User: My target is the DNA-binding domain-containing protein of the methylated-DNA-[protein]-cysteine S-methyltransferase family from Pezizomycotina, possibly just one domain of it.

Target sequence: MPRTDEAEWWFNAVYEAVREIPPGCVTSYGHIALLLGYPKRPRQVGVCLKHLPAEEGEDFFHSGNVPWQRVVNSKGMVSHRGPGSAERQAEALRAEGVEVQSDSMGEFYVDVARYGWFPDRLPSEVLEEDAEEEEEV

Starting nanobody sequence: ELQLVESGGGLVQAGGSLTVSCAASGFIYRRSYMHWSRQAPGKERELVATIFFSGLTKYADTVKGRFTISRDNAKNTLYLQMNSLKPEDTAMYYCARTDVSEDGKTYWGQGTQVTVSG

Predicted complex (target, then binder):
Amino acid sequence: MPRTDEAEWWFNAVYEAVREIPPGCVTSYGHIALLLGYPKRPRQVGVCLKHLPAEEGEDFFHSGNVPWQRVVNSKGMVSHRGPGSAERQAEALRAEGVEVQSDSMGEFYVDVARYGWFPDRLPSEVLEEDAEEEEEV
Amino acid sequence: ELQLVESGGGLVQAGGSLTVSCAASGFIYRRSYMHWSRQAPGKERELVATIFFSGLTKYADTVKGRFTISRDNAKNTLYLQMNSLKPEDTAMYYCARTDVSEDGKTYWGQGTQVTVSG
């Protein structure tokens, strides 16, 4: 499906949030949406990751600097974002030390209890919160 | 009622340096993307530099290596340091803020004129 020309800011916000996921961890599409203040937009997070440009281009955010592999569904299942994408995600996760299991149907799973990362706020927001409270005084 | 006020523009010789500033009030930088854009006479406005809420910076190819965007959160001020200025850099320079919490609404300042002679 063609990407809507909805908002470059949403794509940037999603990619920046994904960049805050620690190495060796995973989180869910829904949690990224929640952290950004739009809990009803998990599908729109998925759209951003599906359209993440390859590193070989000249795009500012790309597959080499956004850890797209660290986003799975709430059950730990790796999504099929396009031909061969699930296999590439499993390989990328394994390269950073995350165990990825596969079943006889070719689906890939990550143990969310072991590798899950679900903070209440993005790490960058914790630093900015103090400045916001000072402005209100 | 967010306000953005640019300052520091002026006349500078080619090869010189200038810093423009943008004072902001009534918002929290972590929830916005701040950027500088410029518009030369008869041309469309172009994005010059962006600072994301994470602190990551991005530059237009035409200014990369010469311009530096930065911010001071304690003073709610955005800066653009411009070095090795060329006549082609002559433009009205605008700061802007795109607010993620308001569904991507963008606020603009009135601009400050930078003129590079020689």

How does this design sit on the target?

Advisor: The binder's Tyr33 in CDR1 lies against target Asn12, Ala13 and Glu16 on a helix. In CDR2, Phe52 and Leu56 meet the target's loop residues Phe60 and Phe61, while CDR3 reaches target Trp9, Tyr38 and Arg41. Numbering is sequential along each chain, with no antibody scheme. All structures and binding outcomes here are computed, not measured.

User: True or false: mutating the binder's Ser54 to Phe and Glu102 to Ser would cost it some binding.

Advisor: True, predicted binding falls sharply. Ser54 hydrogen-bonds to target Glu16 through both backbone and side chain, while Glu102 only grazes target Tyr38. The variant has no reliable pose. Replacing a small hydroxyl with a bulky ring is the likelier cause.

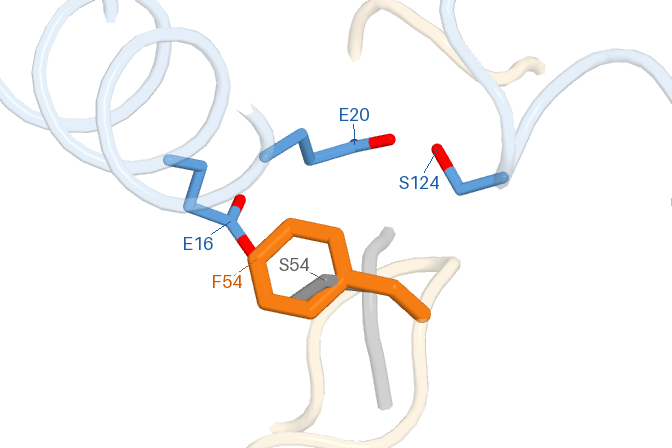
Ser54 to Phe is overlaid on the earlier pose, with the old side chain gray, the new one orange, and target Glu16, Glu20 and Ser124 blue. Only one of the repeated predictions is pictured each time, with dashes for its possible hydrogen bonds; the text counts only contacts that most of the models share.

User: Do Arg30 to Asn and Tyr33 to Ile render the binder less effective?

Advisor: Yes, far less effective in the prediction. Arg30 has no steady contact, but Tyr33 packs against and hydrogen-bonds to target Asn12, Ala13 and Glu16. Isoleucine has neither ring nor hydroxyl, which may explain why no convincing pose emerges.

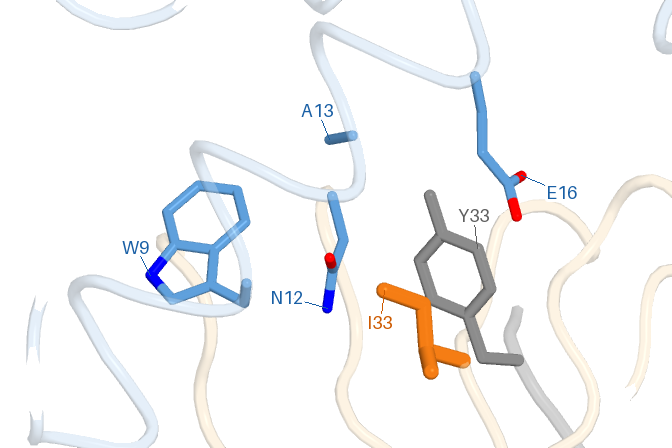
Tyr33 to Ile is shown beside target Trp9, Asn12, Ala13 and Glu16.

User: Can a design with Arg30 to Asn and Lys58 to Phe out-bind the running best, still the start?

Advisor: No, it is predicted to fall short. Lys58 rests against target Phe60, and Arg30 has no regular partner. Two phenyl rings could pair in principle, but this design's placement is too uncertain to show that.

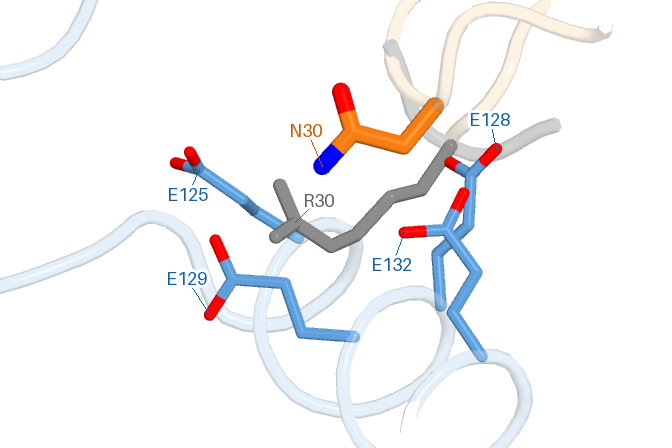
Arg30 to Asn is shown with target Glu125, Glu128, Glu129 and Glu132.

User: Hypothetically, would Arg30 to Tyr with Phe53 to Asn make binding worse or better?

Advisor: Worse, as modelled. Phe53 only brushes target Glu16 and Ser124, and Arg30 holds nothing steadily. The variant has no dependable pose, and these sparse contacts don't explain the loss.

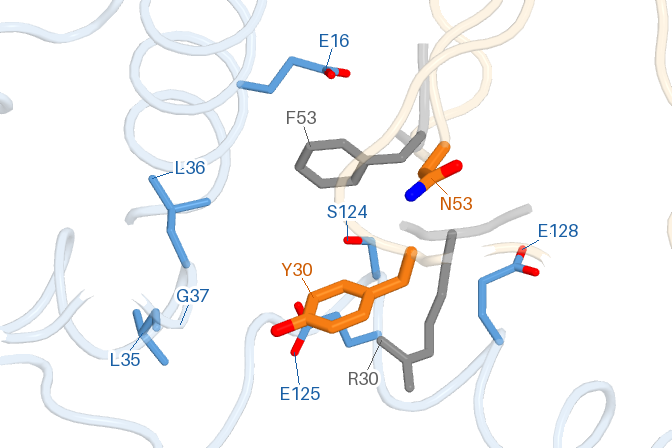
Phe53 to Asn and Arg30 to Tyr are overlaid on the earlier pose near target Glu16, Leu36, Ser124 and Glu125.

User: True or false: Thr98 to Trp with Gly104 to Met would cost some binding.

Advisor: True, the computed loss is large. Thr98 packs against target Trp9, which Gly104 also skims. Two much bigger side chains may crowd that ring, though no trustworthy pose confirms it.

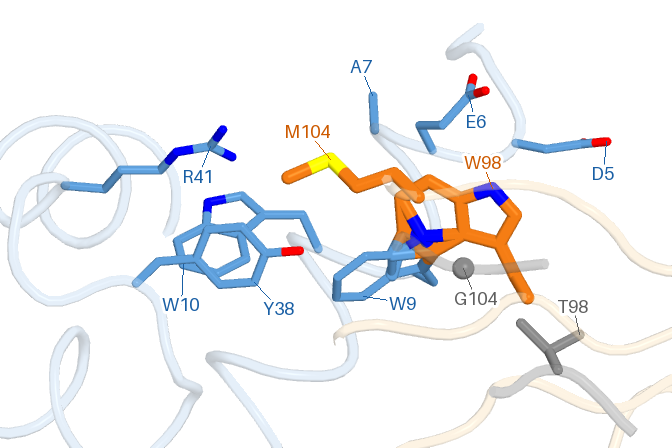
Thr98 to Trp and Gly104 to Met are shown with target Glu6, Trp9, Trp10 and Tyr38.

User: Do Ser101 to Thr and Gly104 to Ser make the binder less effective?

Advisor: Yes, much less, by prediction. Ser101 lightly touches target Tyr38, as Gly104 does target Trp9, and the variant cannot be placed with confidence. Such small additions might disturb the shape of CDR3, since glycine permits backbone angles that other residues resist.

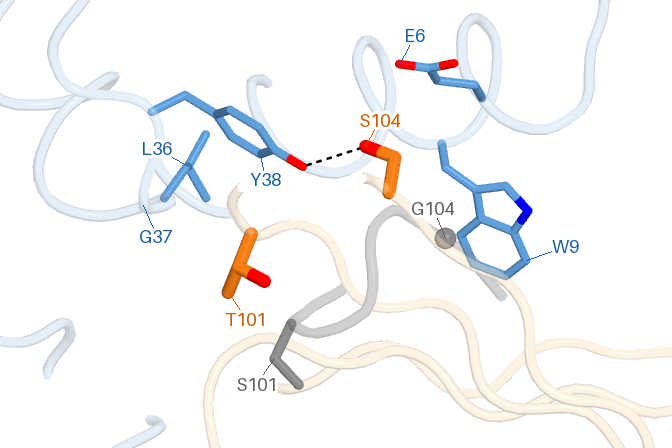
Ser101 to Thr and Gly104 to Ser are shown with target Trp9, Leu36 and Tyr38.

User: Can Ser101 to Tyr with Gly104 to Arg out-bind the running best?

Advisor: No, its expected binding falls far short. The light contacts with target Tyr38 and Trp9 give way to an unresolved pose. This loop may need small residues, though neither position is tested alone.

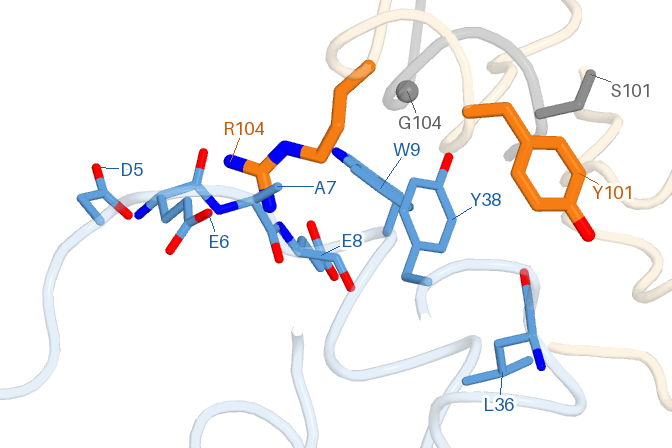
Ser101 to Tyr and Gly104 to Arg are overlaid on the earlier pose near target Glu6, Trp9 and Tyr38.

User: Would Ile28 to Thr with Val100 to Pro make binding worse or better?

Advisor: Far worse in the prediction, with no settled pose. Ile28 hardly reaches target Glu132, whereas Val100 packs against target Trp9 and makes a backbone hydrogen bond to target Tyr38. Proline restricts the backbone and lacks an amide hydrogen, so it could disrupt that arrangement.

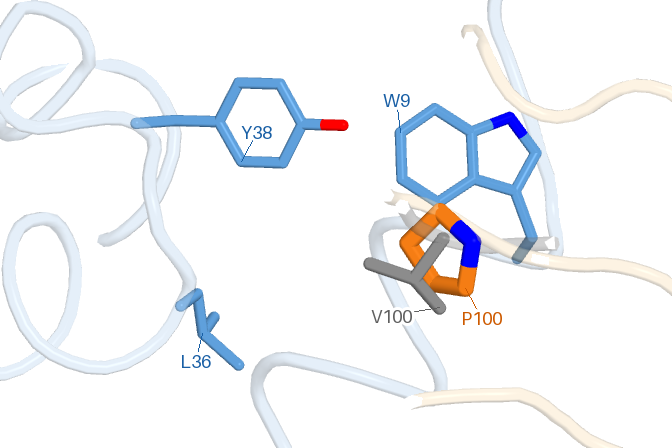
Val100 to Pro is overlaid on the earlier pose near target Trp9, Leu36 and Tyr38.

User: True or false: Arg31 to Asn with Lys58 to Phe would weaken binding.

Advisor: True, modelled binding drops steeply. Arg31 has no steady partner in the start, Lys58 leans on target Phe60, and the new pose is uncertain. Both designs with Phe58 lose ground, which casts suspicion on it without isolating it.

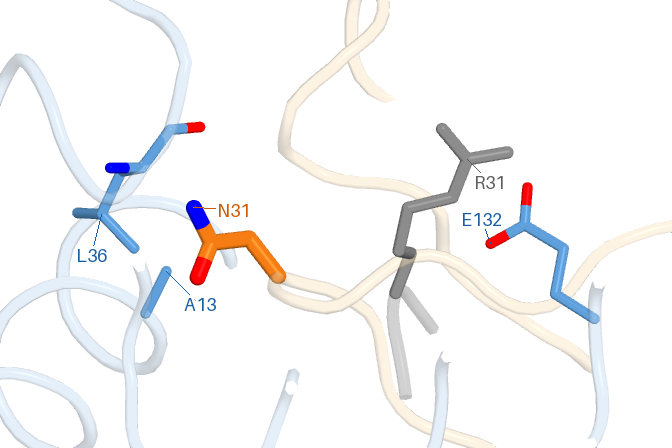
Arg31 to Asn is overlaid on the earlier pose near target Ala13, Leu36 and Glu132.

User: Does Tyr33 to Trp render the binder less effective?

Advisor: No, it is predicted to be more effective, and becomes the running best. Trp33 gives up tyrosine's hydrogen bonds to the backbone of target Asn12 and Ala13, but still packs there, keeps a hydrogen bond to Glu16 and reaches Trp9. The larger ring seems to cover this helix better. Elsewhere, binder Arg31 gains a salt bridge to target Glu16, Ser54 packs against that glutamate, and Asp103 adds a backbone hydrogen bond to target Trp9.

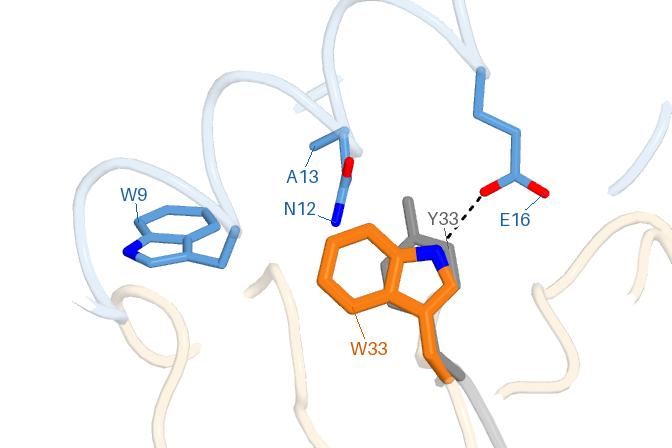
Tyr33 to Trp is shown beside target Trp9, Asn12, Ala13 and Glu16.

User: Can a design adding Met34 to Asn and Thr57 to Leu out-bind the running best?

Advisor: Yes, by prediction it can, and both mutations carry forward. Neither residue at 34 has a steady target contact, and both at 57 merely graze target Phe60. Binder Asp103 even loses a hydrogen bond to target Tyr38, so the contacts don't explain the gain.

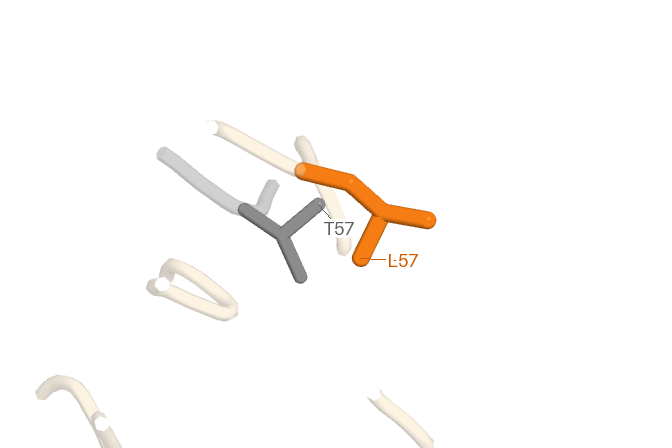
Thr57 to Leu is shown with no target residue close enough to draw.

User: Hypothetically, would Arg31 to Tyr with Leu57 to Pro make binding worse or better?

Advisor: Far worse, as computed. Arg31 now forms salt bridges with target Glu16, Glu20 and Glu125. Tyrosine packs against target Leu36, Leu122 and Glu125 and hydrogen-bonds to the last, but lacks the charge this acidic patch probably favors. Pro57 still skims target Phe60 but may distort CDR2, where Phe53 and Ser54 each lose a contact with target Glu16.

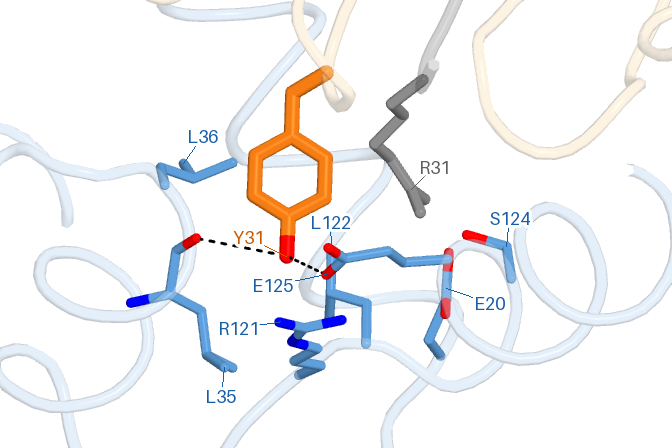
Arg31 to Tyr is shown with target Glu20, Leu36, Leu122 and Glu125.

User: True or false: Phe53 to Tyr with Leu56 to Ile would cost some binding.

Advisor: False; it gains predicted binding and becomes the running best. Tyr53 keeps the backbone hydrogen bond to target Glu16 and the packing against Ser124, Glu125 and Glu128. Ile56, like leucine, meets target Arg19, Phe60 and Phe61. In CDR3, Ser101 and Asp103 gain hydrogen bonds to target Tyr38, and Asp103 packs against target Trp9, though Val100 leaves target Ala13. The benefit may be indirect and cannot be assigned to either mutation.

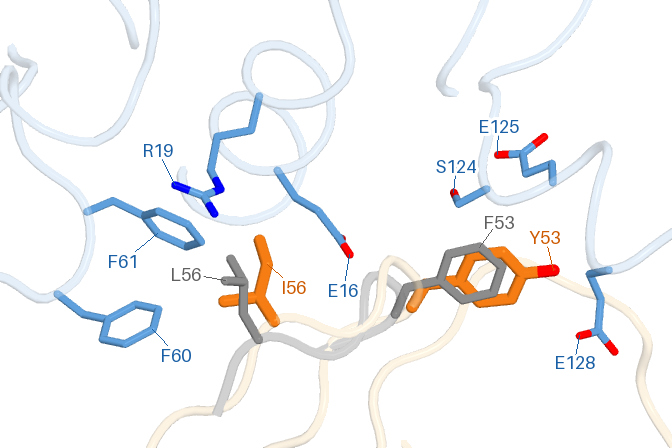
Phe53 to Tyr and Leu56 to Ile are shown with target Glu16, Arg19, Phe60, Phe61 and Glu125.

User: Does Lys58 to Tyr render the binder less effective?

Advisor: Yes, far less effective, as modelled. Lysine lies against target Phe60, and with tyrosine no credible pose remains. This single mutation, alongside the Phe58 designs, suggests that the site suits a flexible, positively charged chain better than an aromatic ring.

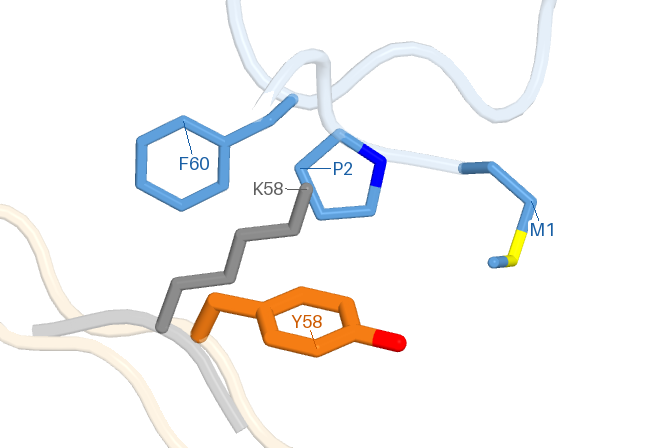
Lys58 to Tyr is shown with target Met1, Pro2 and Phe60.

User: Can Tyr29 to Glu with Tyr53 to Phe out-bind the running best?

Advisor: No, it is predicted to fall far short. Position 29 has no steady contact either way. Phe53 keeps the backbone bond to target Glu16 but loses the packing against Ser124, Glu125 and Glu128. Phenylalanine makes those contacts in an earlier design, so Glu29 may contribute, perhaps by adding negative charge opposite an acidic surface.

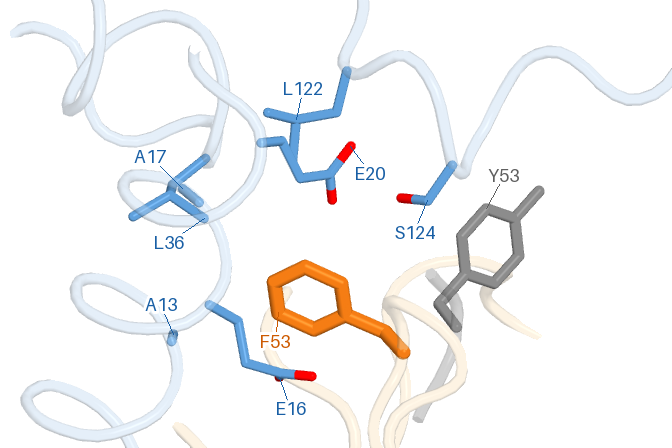
Tyr53 to Phe is shown with target Glu16, Glu20, Leu122 and Ser124.

User: Would Tyr29 to His with Gly104 to Leu make binding worse or better?

Advisor: Much worse, by prediction. Tyr29 has no stable partner, Gly104 just brushes target Trp9, and the variant's position is unclear. Crowding at 104 is plausible, but position 29 could matter too.

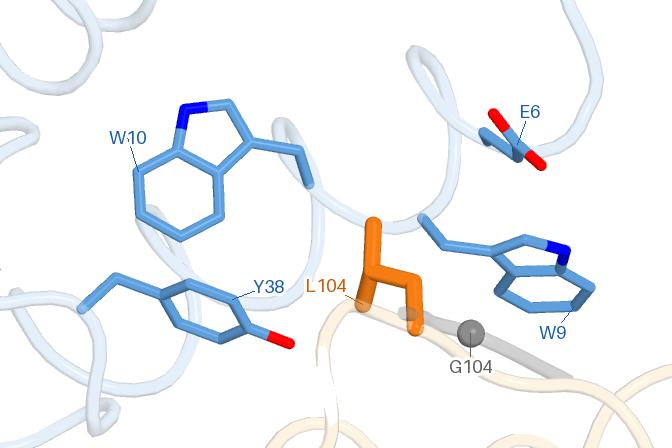
Gly104 to Leu is shown with target Glu6, Trp9, Trp10 and Tyr38.

User: True or false: Trp33 to Ile with Phe52 to Glu would weaken binding.

Advisor: True, the predicted loss is severe, with no well-defined pose. Trp33 covers target Trp9, Asn12 and Ala13, while Phe52 sits against target Glu16, Phe60 and Phe61. Removing both rings probably strips out central packing, and Glu52 may also repel target Glu16.

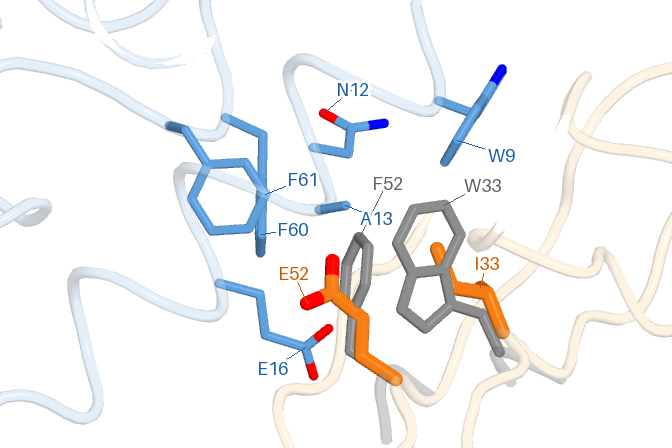
Phe52 to Glu and Trp33 to Ile are overlaid on the earlier pose near target Trp9, Glu16, Phe60 and Phe61.

User: Do Arg31 to Leu and Gly104 to Leu make the binder less effective?

Advisor: Yes, far less, as computed. Leu31 packs against target Leu36, Leu122 and Glu125 but cannot replace arginine's salt bridges. Where glycine only skims target Trp9, Leu104 packs against Trp9 and Trp10 and makes a backbone hydrogen bond to Tyr38. The pose shifts: binder Arg30 gains a salt bridge to target Glu125, while Tyr53 leaves that helix. The new contacts apparently fail to repay those lost.

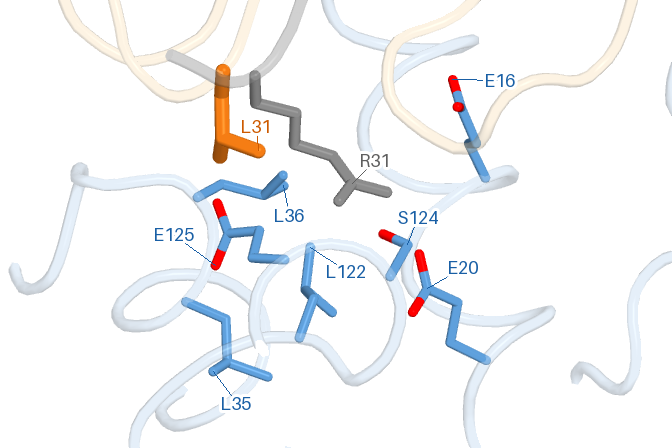
Arg31 to Leu is shown with target Glu16, Glu20, Leu36, Leu122 and Glu125.

User: Which design ranks highest overall?

Advisor: The one carrying Tyr33 to Trp, Met34 to Asn, Phe53 to Tyr, Leu56 to Ile and Thr57 to Leu. Its predicted binding is far better than the start's, and its interface is modelled with confidence.

Its sequence: ELQLVESGGGLVQAGGSLTVSCAASGFIYRRSWNHWSRQAPGKERELVATIFYSGILKYADTVKGRFTISRDNAKNTLYLQMNSLKPEDTAMYYCARTDVSEDGKTYWGQGTQVTVSG

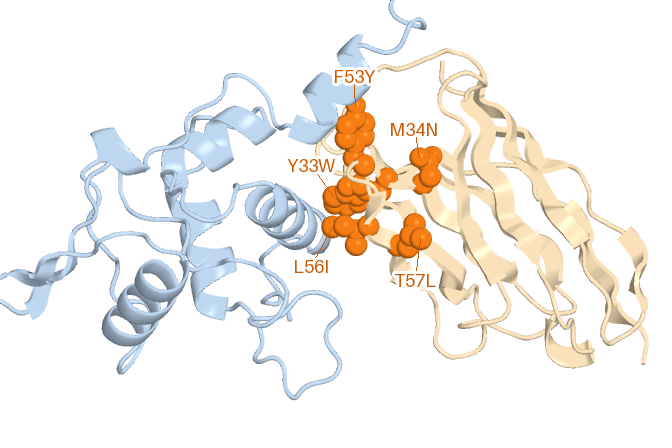
The whole final complex shows the target in pale blue and the binder in pale orange, with side chains that differ from the start as orange spheres.

User: What does this target want from a binder?

Advisor: The predictions favor surrounding target Glu16 with polar partners: a salt bridge from Arg31, which also reaches target Glu20 and Glu125, and hydrogen bonds from Trp33, the small Ser54 and the Tyr53 backbone. Tryptophan at 33, a broad ring that can also donate a hydrogen bond, is the only improvement isolated by a single mutation.

Around that center, they favor hydrophobic Phe52 and Ile56 against target Phe60 and Phe61, flexible Lys58 beside Phe60, and the Tyr53 ring along target Ser124, Glu125 and Glu128. In CDR3, compact Val100, Ser101 and Asp103 hold the patch around target Trp9 and Tyr38, with Asp103's negative charge meeting target Arg41.

They disfavor an aromatic residue at 58. From paired mutations only, and so less certainly, they also argue against removing the charge at 31, losing the rings at 33 or 52, adding bulk at 54 or 98, placing proline at 57 or 100, and replacing Tyr29 or Gly104.